The target is the core-binding (CB) domain-containing protein from Thaumarchaeota archaeon RBG_16_49_8.

Target sequence: MEKSVSDFESVQKWKEHLAPRVSHMAVENYLWALGVFCNWAKKNPDELILEMVKSASSEDFKTSSSSRIMAYQLQDRSTTKRSKALIVKALASFYENNRVTIGD

Starting minibinder: NSDSEFERISRLADLFQDFMDKLEDLRDELAEEGKDPSRVEKIMEEYLIRILDAVLRGRSEEVLKEIYEEAVEAMRA

Predicted complex (target, then binder):
């Protein structure tokens, strides 16, 4: 059984940052979107962060995370434009929260 | 300031989606004009990765627009 994204400390910190700023429903939507992407990519949130950290040190490696997200966006599936947009927003928010943490 | 950065990143993500929609429309237009669809799609995809990378790095909206304009020029060439 796969571990829920909510079980990860990085995700708990992200939730704590979001909670006073957005509605409970918006937090749930962001968590759902991260989970959908993690399941598709077959990566957990820690693996996504590690990939981003590695890409910060190399131009070629920098496009690795962006390429994975782009592959999701361009896939020919029944996923709606709204759902795809939510996933980009959630990932950008998640990465920004962890970029600040990593940078300090 | 982290509150304002989250809102700015959200706007960048929205802008990325807008540019993606526009480039997909351009790709379809160029295919109807007889341009090589394989070449056009490869260029579009490479530029979309660059725009998305700019979003993830928190670049300015102007940087995203500059990459978008380069994409349009490259696809039309």

All structures and outcomes here are computed, and none has been measured in an experiment.

What does M20K, in the binder's first helix, do? The variant scores about level with the starting design, which remains the running best. Methionine lies against the target's Q73 and L74, whereas lysine meets M70, and the binder's D53 gains a hydrogen bond to the target's T63. Lysine's long carbon stem can plausibly stand in for methionine.

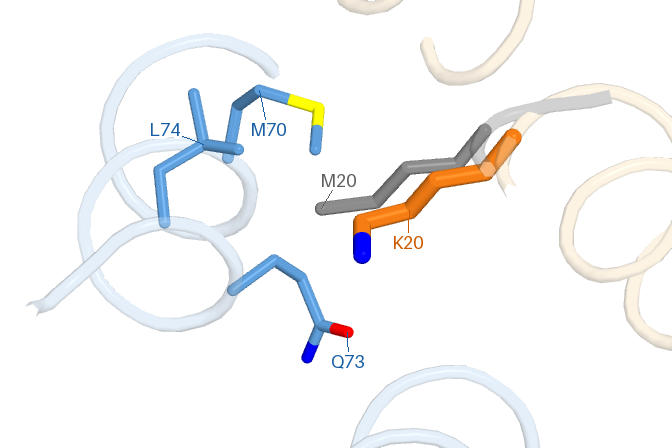
M20K near the target's M70, Q73 and L74, with the old side chain gray, the new one orange and target residues blue. These views use one predicted model apiece and draw its polar contacts as dashes; only those that persist from model to model count as bonds in the text.

How do D53Y and R57D fare together in the second helix? The modelled interaction gets much weaker. D53 had hydrogen-bonded to the target's S66, while R57 only grazed S55 and R99. The variant has no reliable placement on the target, so neither the bulky ring nor the reversed charge can be singled out.

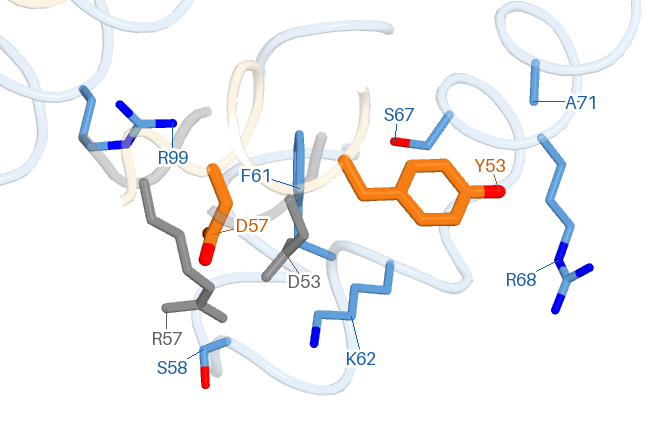
D53Y and R57D, with target residues including F61, K62, S67 and R99.

What about R57Q alone? The score is essentially unchanged, and the starting design stays. Glutamine rests against the target's K62 in place of arginine's glancing contacts, suggesting that the positive charge contributes little at this stage.

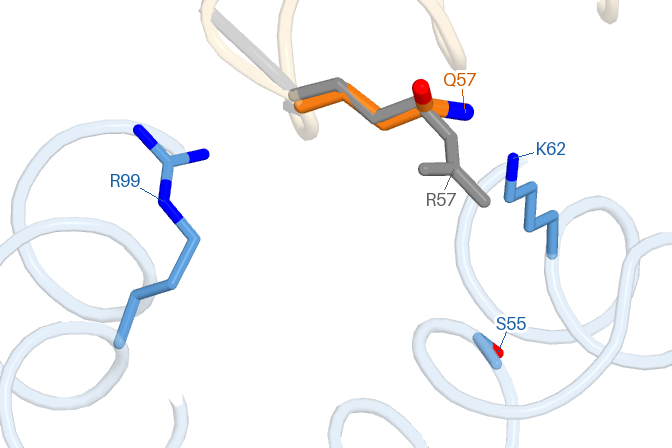
R57Q beside the target's S55, K62 and R99.

What follows from F16L with Q17A in the first helix? The pair scores below the running best. Leucine keeps phenylalanine's contact with the target's V88 but loses M70, and alanine still touches A85. The binder shifts, forming salt bridges to the target's K84 and R77 while its second helix loses packing on M70 and L74. That loss may outweigh the new charge pairs, though either replacement could be responsible.

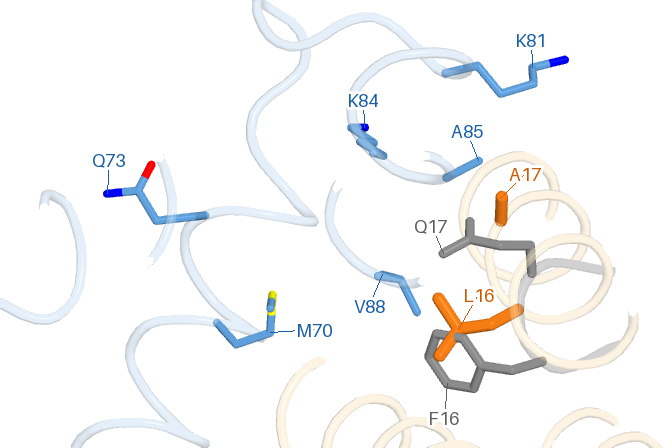
F16L and Q17A, with the target's M70, A85 and V88 among the residues drawn.

How does the second helix take L56Q with R57I? The predicted interaction weakens sharply. L56 had nestled against the target's S66, I69, A92 and Y95, with its backbone hydrogen-bonded to R99. A polar amide may suit that largely hydrophobic patch poorly, but R57 changes too, and the variant cannot be positioned with confidence.

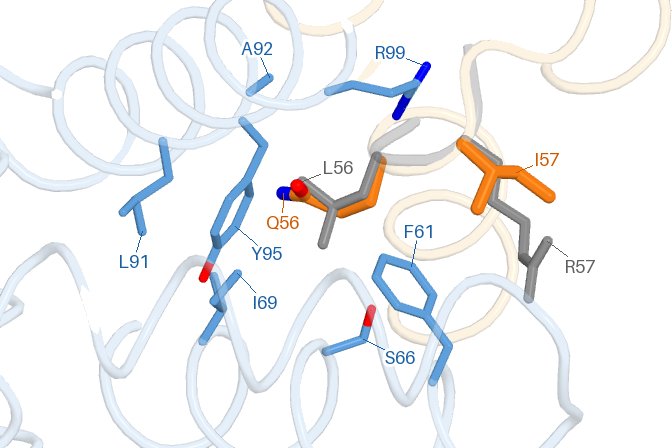
L56Q and R57I near target residues including I69, A92, Y95 and R99.

What happens with I9K in the first helix? It scores below the running best. Like isoleucine, lysine touches the target's A92 and E96, and it adds a salt bridge to E96. However, it also comes close to the target's positive R99, and the binder's L56 loses its hold on Y95 and R99. The bridge apparently does not cover those costs.

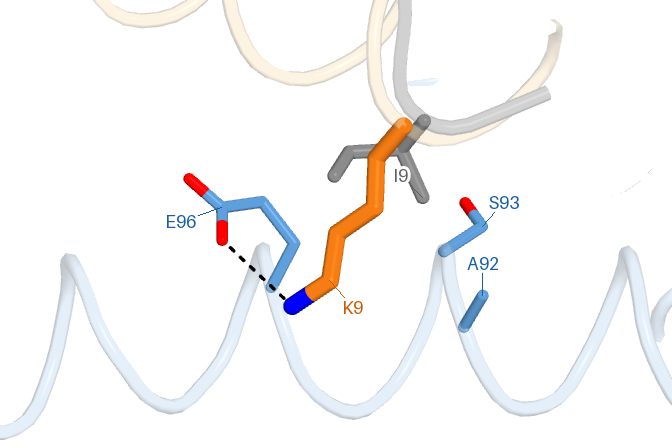
I9K with the target's A92, S93 and E96.

And F6Y with D14P, in the same helix? This variant falls far below the running best. F6 had leaned on the target's H17 and N97, and D14 had paired with K89. Proline removes that charge and tends to disrupt helices, making it a reasonable suspect, but with no trustworthy model of the complex the tyrosine cannot be cleared.

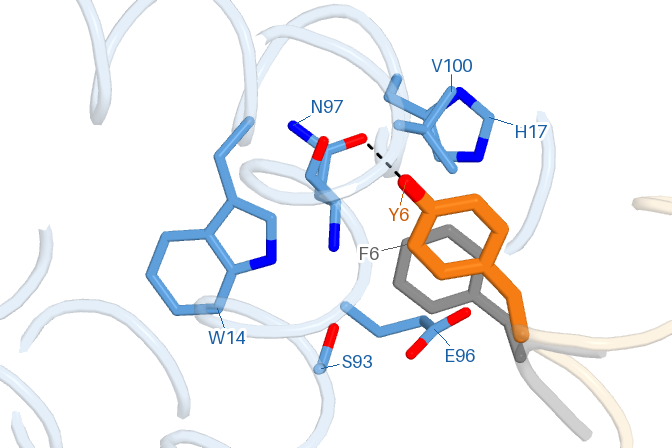
F6Y among target residues including H17, E96 and N97.

What does S10D do in the first helix? The modelled interaction gets much stronger, and this variant becomes the running best. Serine's hydrogen bond to the target's K89 gives way to packing and a salt bridge, a natural match between a carboxylate and a lysine. Nearby contacts rearrange: the binder's E5 hydrogen-bonds to the target's H17, and the binder's F6 meets the target's R21 as D3 lets go of it.

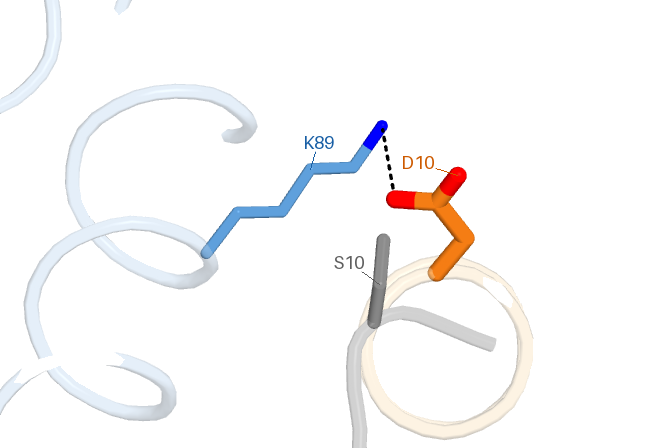
S10D and the target's K89.

With D10 in place, how do L56I and R57V fare in the second helix? They score far below the running best. In that design, L56 sits against the target's L91, A92 and Y95, while R57 now lies along M52 and S55 and hydrogen-bonds to S55 and the backbone of K62. Of leucine's packing partners, isoleucine keeps only Y95, and valine merely brushes the target's R99. Both positions lose contacts, so the pair does not show which matters more.

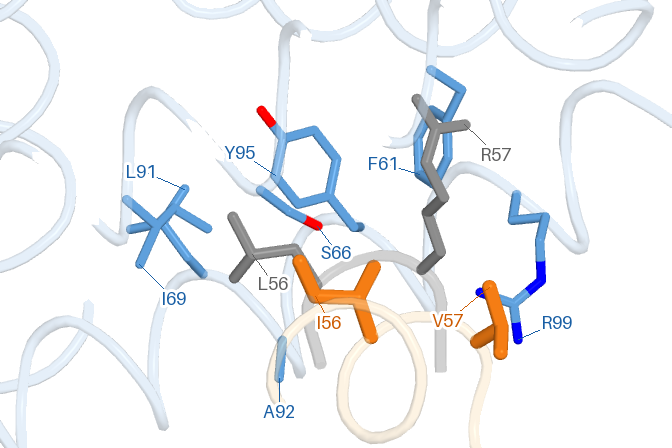
L56I and R57V, with target residues including L91, A92, Y95 and R99.

What comes of A13T with F16L in the first helix? The predicted interaction gets stronger, and both replacements join D10 in the running best. Alanine touched only the target's K89, whereas the larger threonine also reaches A85 and V88. Position 16 moves from the target's L74 to V88, and the binder's M20 takes up L74. The pair may fill this surface more snugly, but neither earns the credit alone. F16L has now appeared in both a loss and a gain, with different companions.

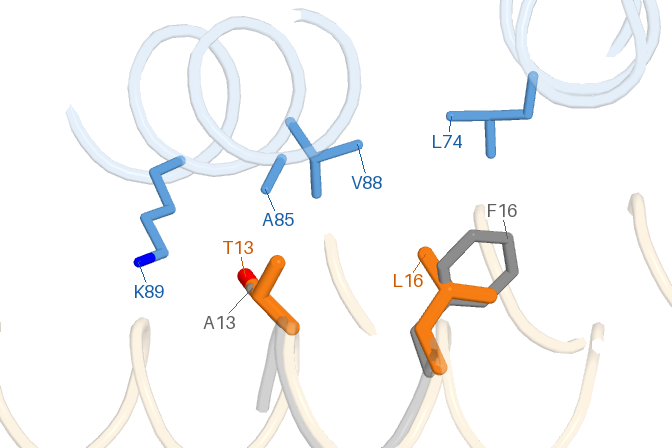
A13T and F16L beside the target's L74, A85, V88 and K89.

What is the effect of L52R in the second helix? The score drops steeply, and the running best stands. Leucine was surrounded by the target's S67, M70, A71, L74 and V88, while the arginine variant finds no dependable binding arrangement. A long, charged side chain probably cannot settle into so hydrophobic a site.

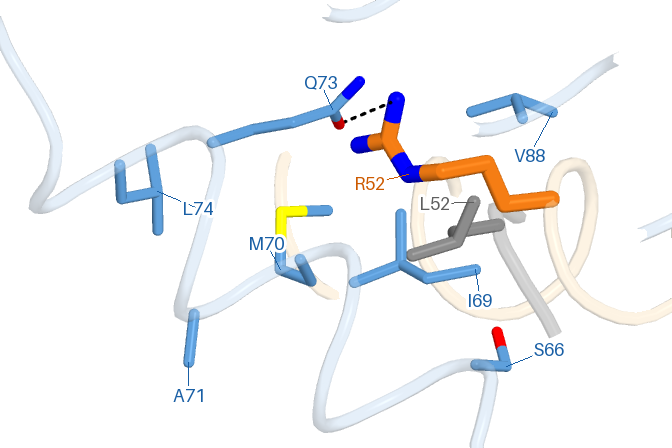
L52R amid target residues including M70, A71, L74 and V88.

How about D21N in the first helix with L48D in the second? The modelled interaction gets weaker. Neutral asparagine gives up D21's salt bridge to the target's K81 and finds no lasting partner. Position 48 only skims the target's Q75 with either side chain. The missing bridge is the visible change, though swapping leucine for aspartate could also unsettle the binder's own helices.

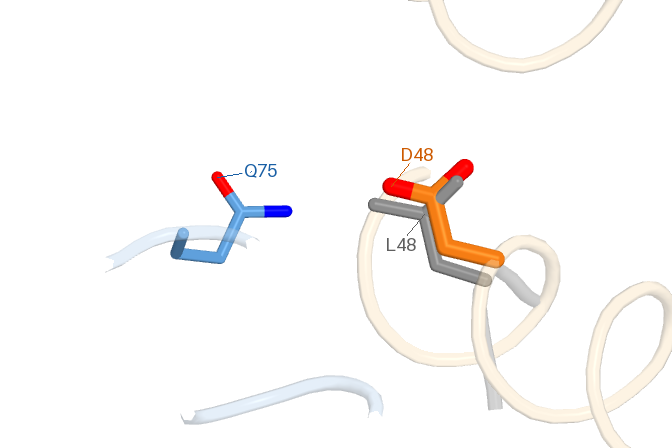
L48D next to the target's Q75.

What does R57V do by itself? It scores below the running best. Here arginine stretches along the target's M52, S55 and A56, hydrogen-bonding to S55 and to the backbones of M52 and K62. Valine retains only the packing on M52. Unlike in the starting design, this position now has polar work to do, which a short hydrocarbon side chain cannot take over.

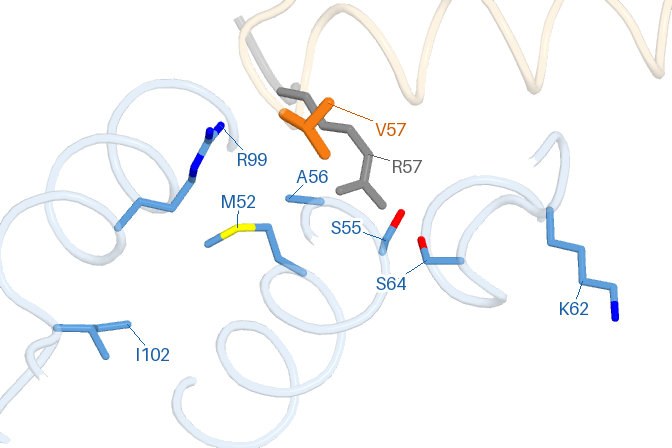
R57V with target residues including M52, S55, A56 and K62.

And L56I by itself? The predicted interaction becomes far weaker. Isoleucine still touches the target's L91 and Y95 but loses A92. The two side chains are equal in size, so shape is the likely cause: isoleucine branches closer to the backbone. Even so, the contact change is modest for so large a fall.

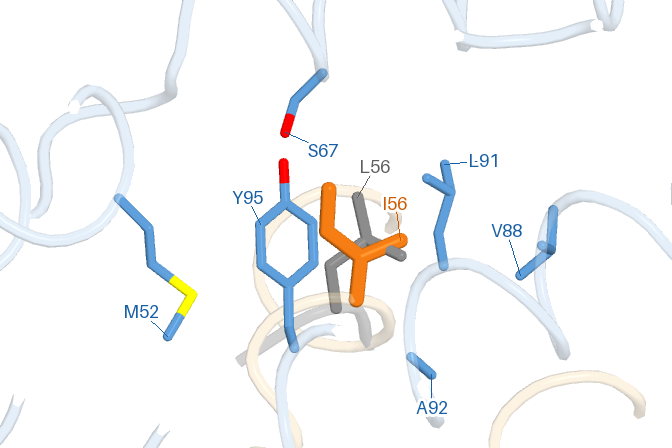
L56I near target residues including L91, A92 and Y95.

What happens with D53S in the second helix? The variant comes in below the running best. Aspartate packs against the target's T63 and S67 and hydrogen-bonds to S67 and the backbone of S64. Serine loses those bonds and touches the target's S58 and F61 instead, while the binder's R57 releases the K62 backbone. The carboxylate seems to help secure this target loop.

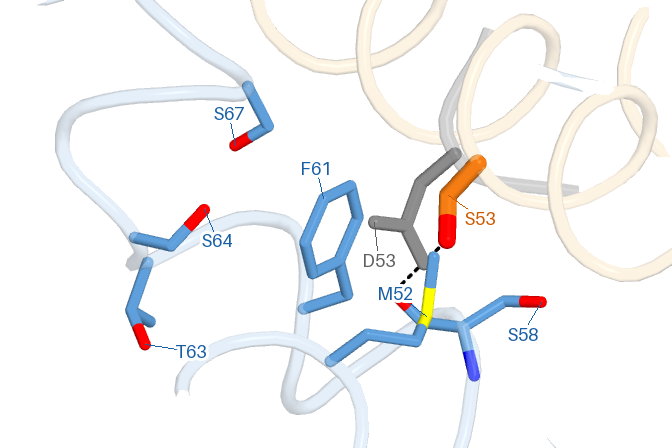
D53S with target residues including F61, T63, S64 and S67.

How do Q17M in the first helix and R57H in the second fare? The modelled interaction weakens, so neither is kept. Methionine settles on the target's K84 and A85, which glutamine had hardly reached. Histidine preserves the hydrogen bond to the target's S55 and the contact with A56, but loses the backbone bonds to M52 and K62. Its shorter reach would fit the valine result, though methionine's share is unknown.

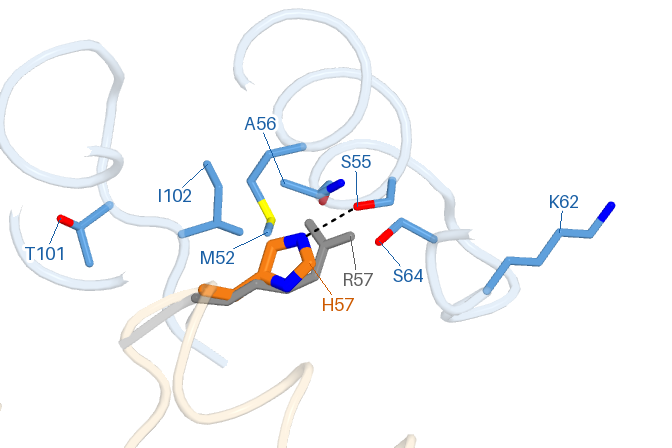
R57H among target residues including M52, S55, A56 and K62.

The best design overall carries S10D, A13T and F16L. It scores far above the start, and its interface is predicted with confidence.

Final sequence: NSDSEFERIDRLTDLLQDFMDKLEDLRDELAEEGKDPSRVEKIMEEYLIRILDAVLRGRSEEVLKEIYEEAVEAMRA

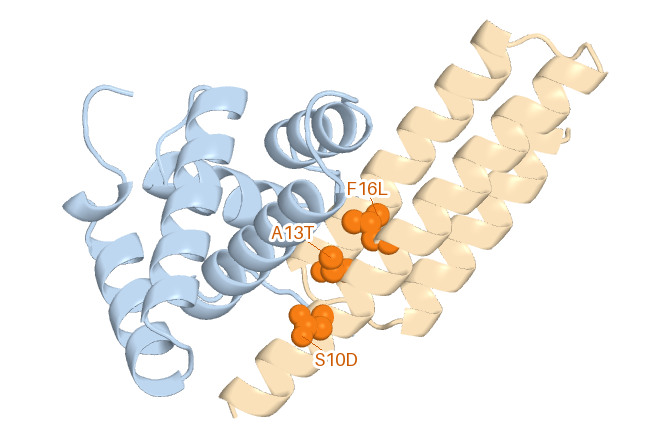
The final complex, with the target pale blue, the binder pale orange and side chains that differ from the start as orange spheres.

For this target, the predictions favor hydrophobic packing bordered by well-placed polar groups. On the binder's second helix, they favor leucine at 52 against the target's M70, A71, L74 and V88, and leucine at 56 against L91, A92 and Y95. Beside these, aspartate at 53 and arginine at 57 supply hydrogen bonds in and around the target's K62 to S64 loop.

On the binder's first helix, the clearest predicted gain comes from aspartate at 10, facing the target's K89. Isoleucine at 9 packs on the target's A92, threonine at 13 and leucine at 16 together cover V88, and aspartate at 21 pairs with K81. The models argue against positive charge at binder positions 9 and 52, isoleucine at 56, and shorter side chains at 53 or 57 once their hydrogen bonds have formed. Proline at 14 is also best treated with caution, although it is never tried alone.